Editing a helical minibinder against a streptococcal DUF7832 protein

The target is a DUF7832 domain-containing protein from Streptococcus.

Target sequence: MTVENRLLDKADWYFENALTNYLHSYSLQKEELTQKDYREIYRWAVNHIGFFVTWLIQHDAKEMMSPDEETVFQSVKNEQTLGVDYLLDWCDGKLGTMDITKDFQAFVNDYYEHQYMDDYSEFVVYDLYDLPLEFLGSWEDYHQFAPVIDQAYAHYLAGKRFH

Starting binder: QERDLRVEVAEALDVLRPLMIEMIKEVLKEDPDEDKDEVMKRVAEDVREYLEDRGFDEEMIQMVMGIVDLILVNLIRSVRD

The predicted pose of the binder on its target:
């Protein structure tokens, strides 16, 4: 089956909300923001994508688009670099179907577009007592979250469909 | 008696989800090919206004709006399909 190459998600869809949250959280005006602030705002905007990309990498389900990515890819696998930072620096803040290995494309196309955002949001609010688009998750936070995706994948393999 | 903010967020989302679908439909009725970024922006503005009109404080609004953006991506696709 041929899977169409398409955009699943991108940072730019969430940037304005993350910016608003950041300004509120730090009692700042937009004119006061530095490049360091904008980097953190982008981190807040993509944490949900970064957690999913981390899961893909840890399951050998993420395509490297260039051999130049090898070192940072291994750094994420070894938990030395956040998947968020890999996503921003090497993936332009975007997740597309080309980023996903053939064996995982059917699962990701179904789960990511129909259920993942609800699962992520419920976890962040109810298990972390935090707010989506308002924080950067640690590796420890990822490890608490990863079983949610593991369970979704196990259910998919057992015949569940999320659409 | 004290209520968990999580319960209040969940209750707000239950009410908002069908409203967001209608808001998306209204935006797309005006321009069926509207850019997704613009649809998200317009619906998010309407949701925030709804919450403010209902008397939600800023902390609760921030919690709800964080989830709304994530949900809107999938809802817009669902309405267009």
């Amino acid at each position: 089956m041929t899977v169409e190459n398409r955009l699943l998600d991108k940072a730019d869809w969430y940037f304005e909300n993350a910016l608003t949250n950041y300004l509120h959280s730090y009692s700042l005006q937009k004119e006061e923001l530095t490049q360091k602030d904008y980097r953190e705002i982008y981190r807040w905007a993509v944490n949900h994508i970064g957690f999913f990309v981390t899961w893909l990498i840890q399951h050998d389900a993420k395509e490297m688009m260039s051999p130049d990515e090898e070192t940072v890819f291994q750094s994420v696998k070894n938990e030395q670099t956040l998947g968020v930072d890999y996503l921003l620096d090497w993936c332009d803040g975007k997740l597309g179907t080309m980023d996903i290995t053939k064996d995982f494309q059917a699962f990701v196309n179904d789960y990511y577009e129909h259920q993942y955002m609800d699962d992520y949001s419920e976890f962040v609010v109810y298990d972390l007592y935090d707010l989506p688009l308002e924080f950067l998750g640690s590796w420890e936070d990822y490890h608490q979250f990863a079983p949610v995706i593991d369970q979704a994948y196990a259910h998919y393999l057992a015949g569940k469909r999320f659409h | 008696q004290e209520r968990d903010l999580r319960v209040e967020v969940a209750e707000a989302l239950d009410v908002l989800r069908p409203l967001m679908i209608e808001m998306i439909k209204e935006v797309l009725k005006e321009d069926p090919d509207e850019d997704k970024d613009e649809v998200m922006k317009r619906v998010a503005e309407d949701v925030r206004e709804y919450l403010e009109d209902r008397g939600f404080d800023e902390e609760m609004i921030q919690m709800v709006m964080g989830i709304v953006d994530l949900i809107l991506v999938n809802l817009i696709r669902s309405v267009r399909d």

All structures and binding effects here are computed predictions, with no experimental measurement behind them.

1. With R6I and M40E, predicted affinity falls. In the starting binder, Arg6 lies against target Tyr126 and Tyr129, and Met40 against target Trp13. The mutant cannot be placed reliably, so its contacts are unknown, but a charge may suit the tryptophan's face poorly.

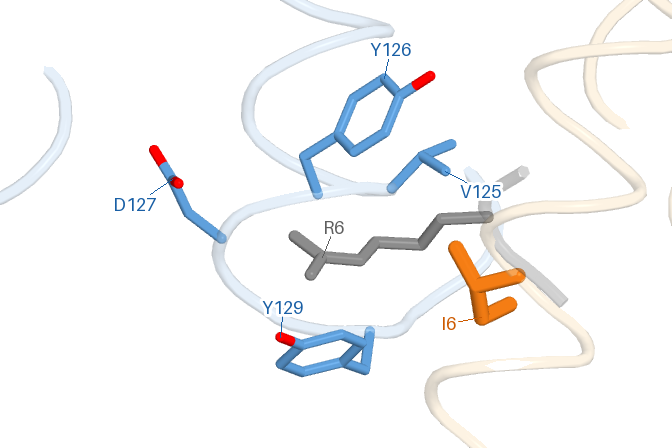
R6I near target Val125, Tyr126 and Tyr129, with the old side chain gray, the new one orange and target residues blue. In every panel, a dashed line is a polar contact in that particular model; the description keeps to bonds found in a majority of the models.

2. Together, E58L, N74H and R77K are predicted to be harmless, and the baseline stays. Binder Leu58 still meets target His24, and His74 rests on target His114, which Asn74 only grazed. Lys77 trades contact with His114 for a salt bridge to target Glu113. Gains and losses elsewhere may cancel.

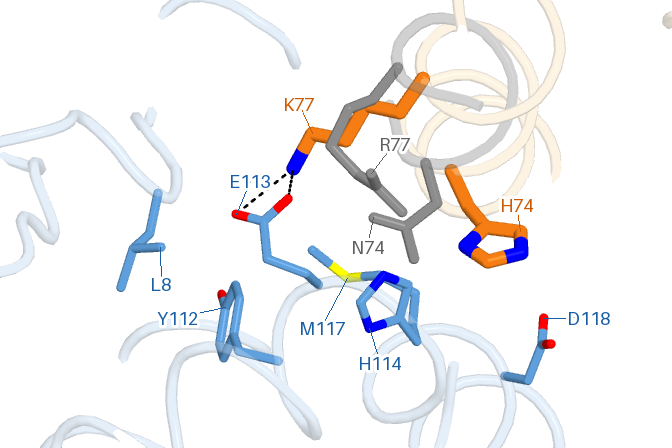
N74H and R77K near target Glu113 and His114.

3. The mutant carrying Q62R and D69H greatly outperforms the start in silico and becomes the baseline. In the binder's third helix, Arg62 keeps glutamine's hydrogen bond to target His24 and adds a salt bridge to target Glu134. His69 packs against target Tyr14 and Asn17, though without aspartate's hydrogen bond, and binder Asn74 now bonds to the target backbone. The new charge pair is a plausible cause, but neither edit is tested alone.

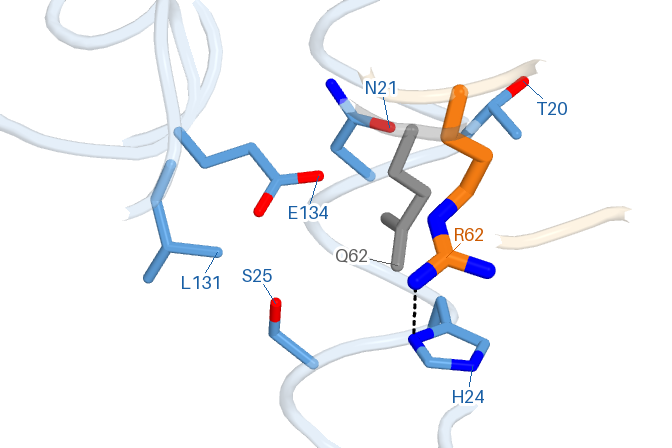
Q62R near target Asn21, His24 and Glu134.

4. Predicted affinity decreases with R62M, V73A and S78A. Binder Met62 still covers target His24 but forms neither the hydrogen bond nor the salt bridge. Ala73 retains target Trp13 while losing Tyr14 and Met117, and position 78 had little contact to lose. Either of the first two edits could explain the drop.

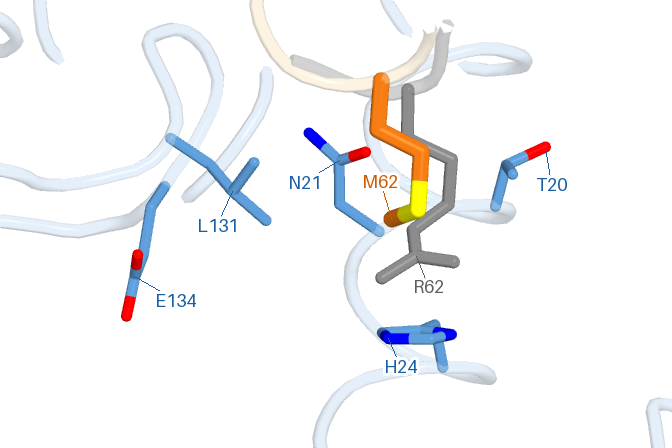
R62M near target Asn21, His24 and Glu134.

5. D37K, R77K and S78E yield a mutant far less likely to bind, by the model. In the binder's second helix, Lys37 replaces the aspartate that paired with target Lys10 and hydrogen-bonded to Trp13. This charge reversal is the likeliest cause, since Lys77 keeps its bridge to target Glu113 and Glu78 makes no lasting contact.

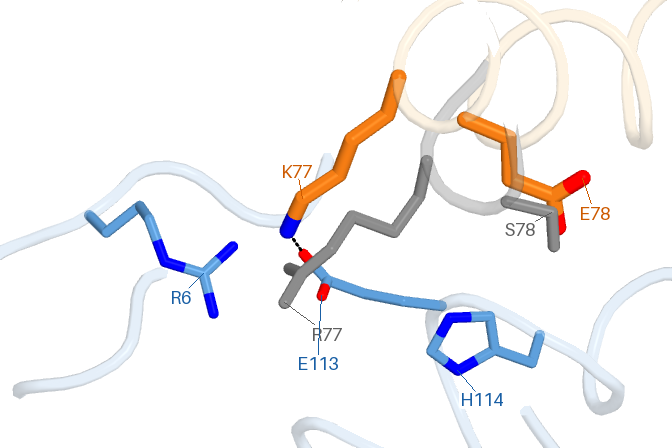
R77K and S78E near target Arg6, Glu113 and His114.

6. The combination L5A, R6Y and G66A is predicted to be very harmful. Binder Tyr6 gives up target Tyr126 but gains hydrogen bonds to the backbone of Tyr129 and Leu131. Ala66 only brushes the target, and position 5 stays clear of it. The contacts do not explain so large a loss.

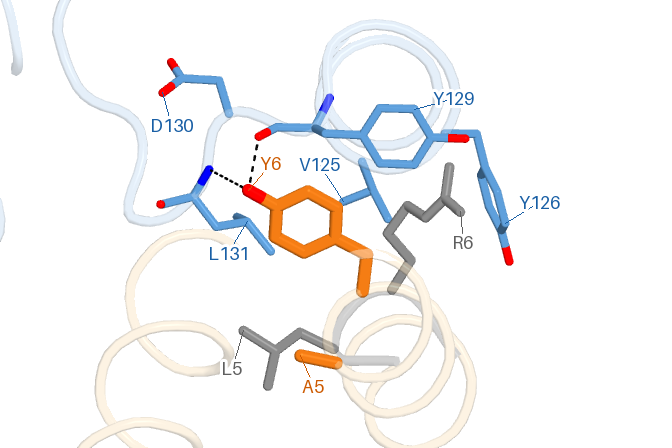
R6Y and L5A near target Tyr126, Tyr129 and Leu131.

7. After R62Q, M65W and L70E, predicted affinity falls sharply, and the model finds no dependable binding arrangement. In the baseline, binder Leu70 nestles among target Tyr14, His48, Met117 and Tyr120, where burying a glutamate would probably be costly. Removing Arg62's charge and adding bulk beside target Asn17 may also contribute.

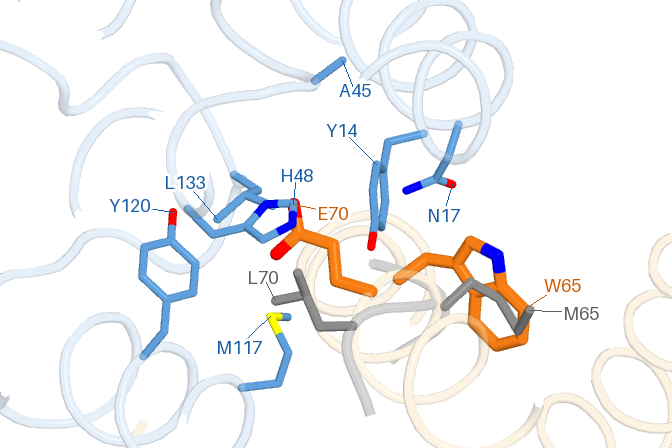
L70E and M65W near target Tyr14, Asn17, His48, Met117 and Tyr120.

8. Pairing M65L with G66Q gives a mutant that badly underperforms in silico. Binder Leu65 grazes target Asn17, as methionine did. Gln66 adds packing and a backbone hydrogen bond at target Leu133, while binder Arg6 leaves Tyr129. Glycine may allow a close fit that any side chain disturbs.

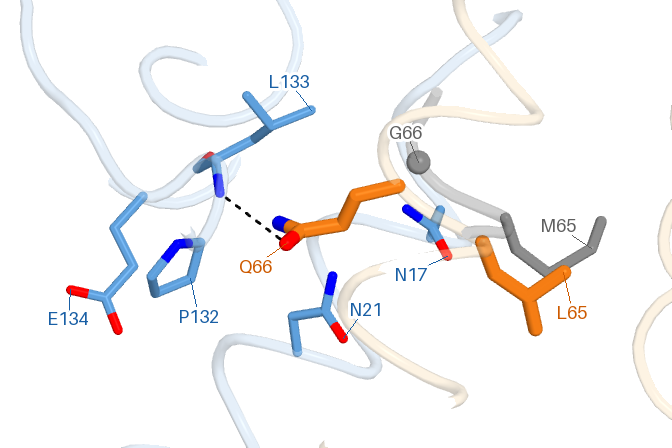
G66Q and M65L near target Asn17, Pro132 and Leu133.

9. D4Y and N74L bring a steep decrease in predicted affinity. Binder position 4 stays off the interface, but Asn74 hydrogen-bonds in the baseline to the backbone of target Tyr112, Glu113, Gln115 and Met117. Leucine's side chain cannot do this. The binder shifts, and its second helix loses contacts with target Lys10 and Trp13.

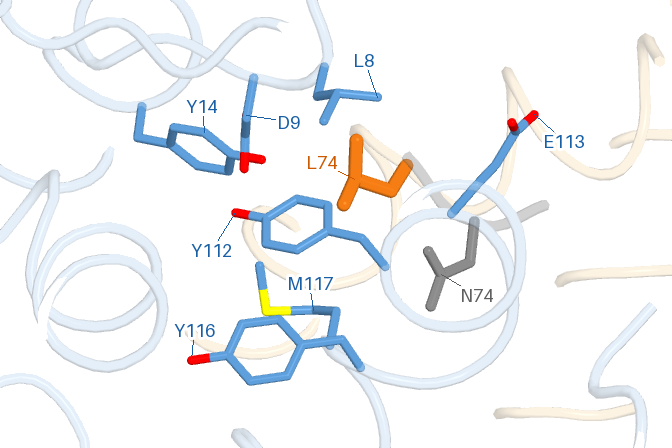
N74L near target Tyr112, Glu113 and Met117.

10. With M65L and N74G, the design is much less likely to bind, by the model. Binder Leu65 again makes little contact, and Gly74 forfeits asparagine's hydrogen bonds. Binder His69 and Val73 also slip from target Tyr14 and Met117, respectively, suggesting that Asn74 helps seat the helix.

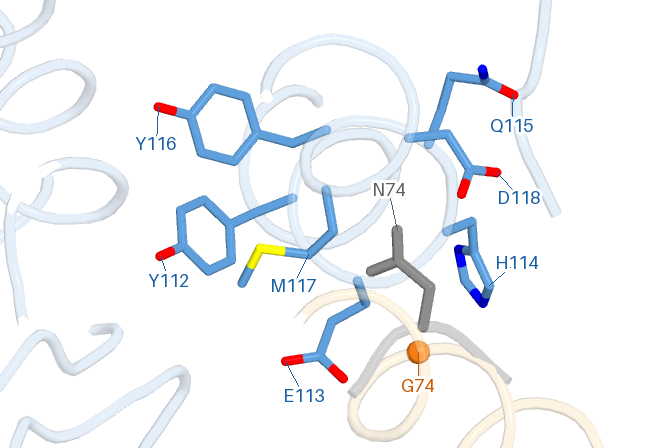
N74G near target Tyr112, Glu113, Gln115 and Met117.

11. R6Q, R17V and R77E are predicted to be harmful together. Binder Gln6 stays on target Tyr126 and Tyr129 but loses Val125. Val17 abandons the salt bridge to target Asp118, and Glu77 faces target Glu113 with a like charge. Losing both charge pairs probably outweighs any relief of repulsion from the target's Arg6.

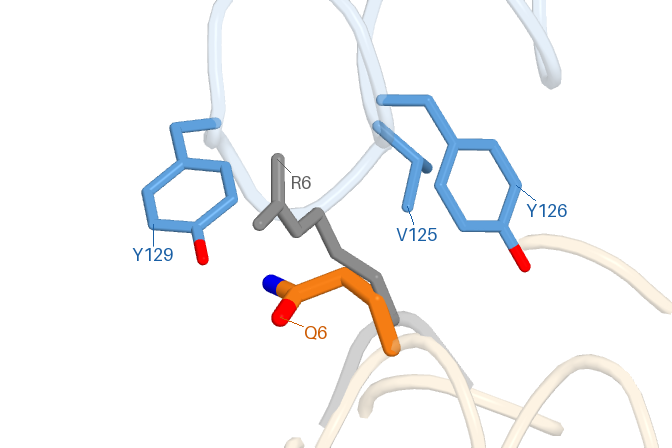
R6Q near target Val125, Tyr126 and Tyr129.

12. Under R6V, H69V and N74R, predicted affinity falls a long way. Binder Val6 retains only target Tyr126, and Val69 only target Asn17. Arg74 exchanges the backbone hydrogen bonds for a salt bridge to target Asp118, which apparently cannot offset the combined losses.

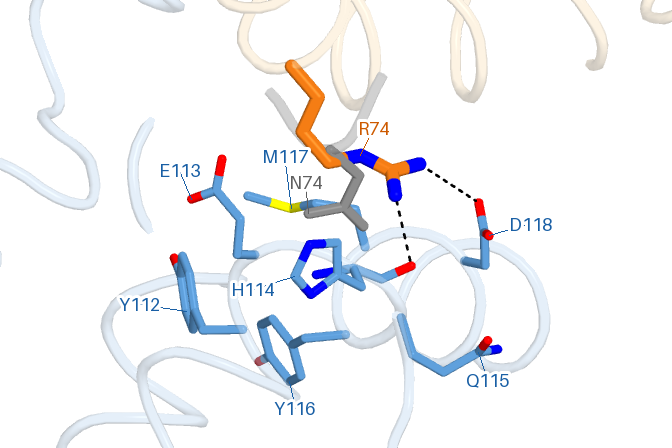
N74R near target Glu113, Met117 and Asp118.

13. The mutant with L13V, D37E and M40L outperforms the baseline in silico and replaces it. Binder Glu37 preserves the salt bridge to target Lys10, though not the hydrogen bond to Trp13. Leu40 keeps a nonpolar surface on that tryptophan, and Val13 lies off the interface. Binder Lys36 gains a salt bridge to target Glu113, perhaps because the second helix sits better, but no single edit can be credited.

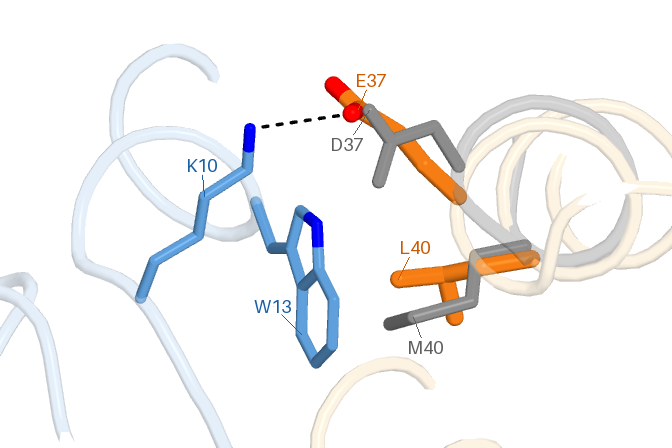
D37E and M40L near target Lys10 and Trp13.

14. K36M, G66Q and D81Q cause a large decrease in predicted affinity. Binder Met36 stays on target Trp13 but cannot pair with Glu113, and Gln81 loses the hydrogen bond to target His114. Gln66 bonds to target Asn21 and Leu133, while binder Arg62 loses its links to Asn21 and Glu134, suggesting that the neighbors compete.

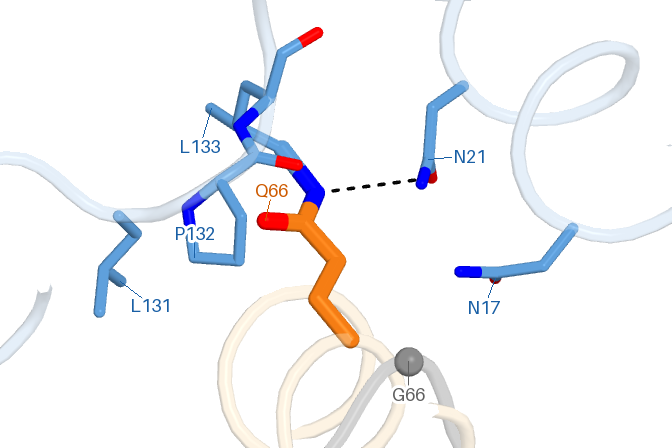
G66Q near target Asn21, Pro132 and Leu133.

15. The set E37D, R77I and D81F is predicted to be strongly harmful. Binder Asp37 regains its hydrogen bond to target Trp13, but both Lys36 and position 77 lose their salt bridges to target Glu113. Neither Ile77 nor Phe81 holds target His114. This polar patch seems poorly served by hydrophobic replacements.

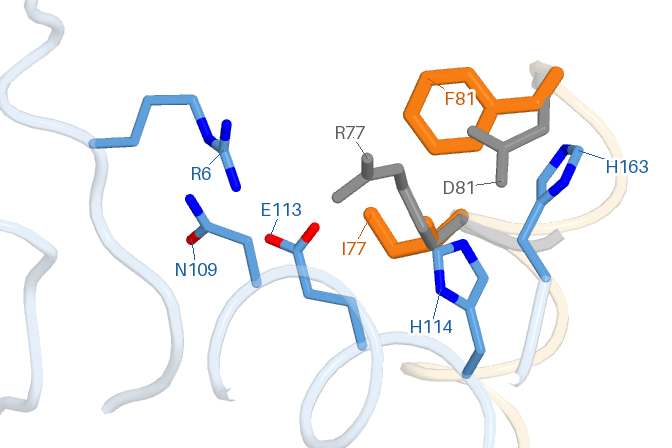
R77I and D81F near target Glu113 and His114.

16. With E59D, G66N and N74A, the mutant underperforms in silico. The shorter binder Asp59 loses its hydrogen bond to target His24, and Ala74 keeps only packing on target Met117. Asn66 adds hydrogen bonds to target Asn21, Glu134 and the Pro132 backbone, apparently too little to compensate.

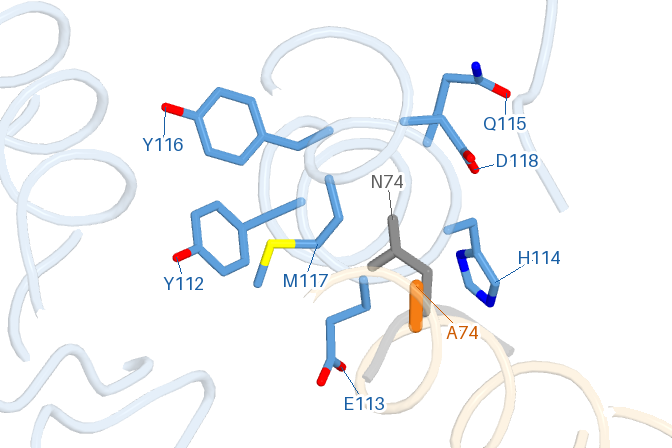
N74A near target Tyr112, Glu113 and Met117.

The best design overall is mutant 13, which carries L13V, D37E, M40L, Q62R and D69H and far outperforms the start in silico, with a confidently modelled interface.

Final binder: QERDLRVEVAEAVDVLRPLMIEMIKEVLKEDPDEDKEEVLKRVAEDVREYLEDRGFDEEMIRMVMGIVHLILVNLIRSVRD

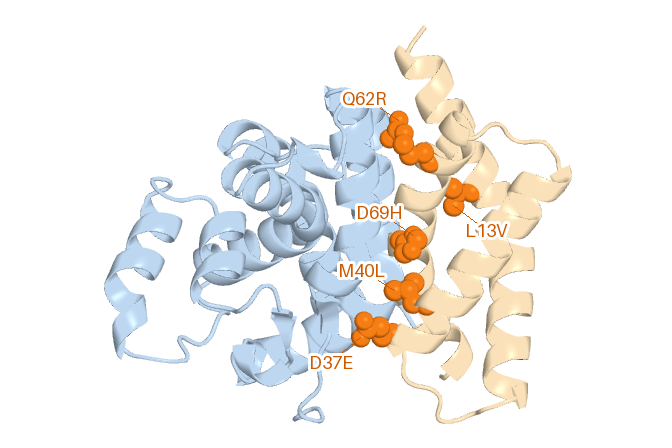
The final complex, with the target pale blue, the binder pale orange and side chains that differ from the start as orange spheres.

The predictions favor a binder whose third helix carries the interface. They keep nonpolar Leu70 among target Tyr14, His48, Met117 and Tyr120, with Val73 and His69 covering the neighboring aromatic surface. They prefer asparagine at binder position 74 for bonding to the target backbone, although histidine was tolerated before those bonds formed. At position 66 they favor glycine, since every mutant with a side chain there fares worse, even when it adds contacts.

Around this core, the model favors complementary charges: binder Arg62 for target Glu134, an acid at 37 for Lys10, Lys36 and a basic residue at 77 for Glu113, and Arg17 for Asp118. It also favors a nonpolar side chain at binder position 40 against target Trp13, Arg6 beside target Tyr129, and Glu59 and Asp81 as hydrogen-bond partners for target His24 and His114. Because the edits come in groups, each preference is an inference. Taken together, the predictions advise against burying charge at 70, reversing charge at 37 or 77, crowding 66, and trading the polar anchors for hydrophobic side chains.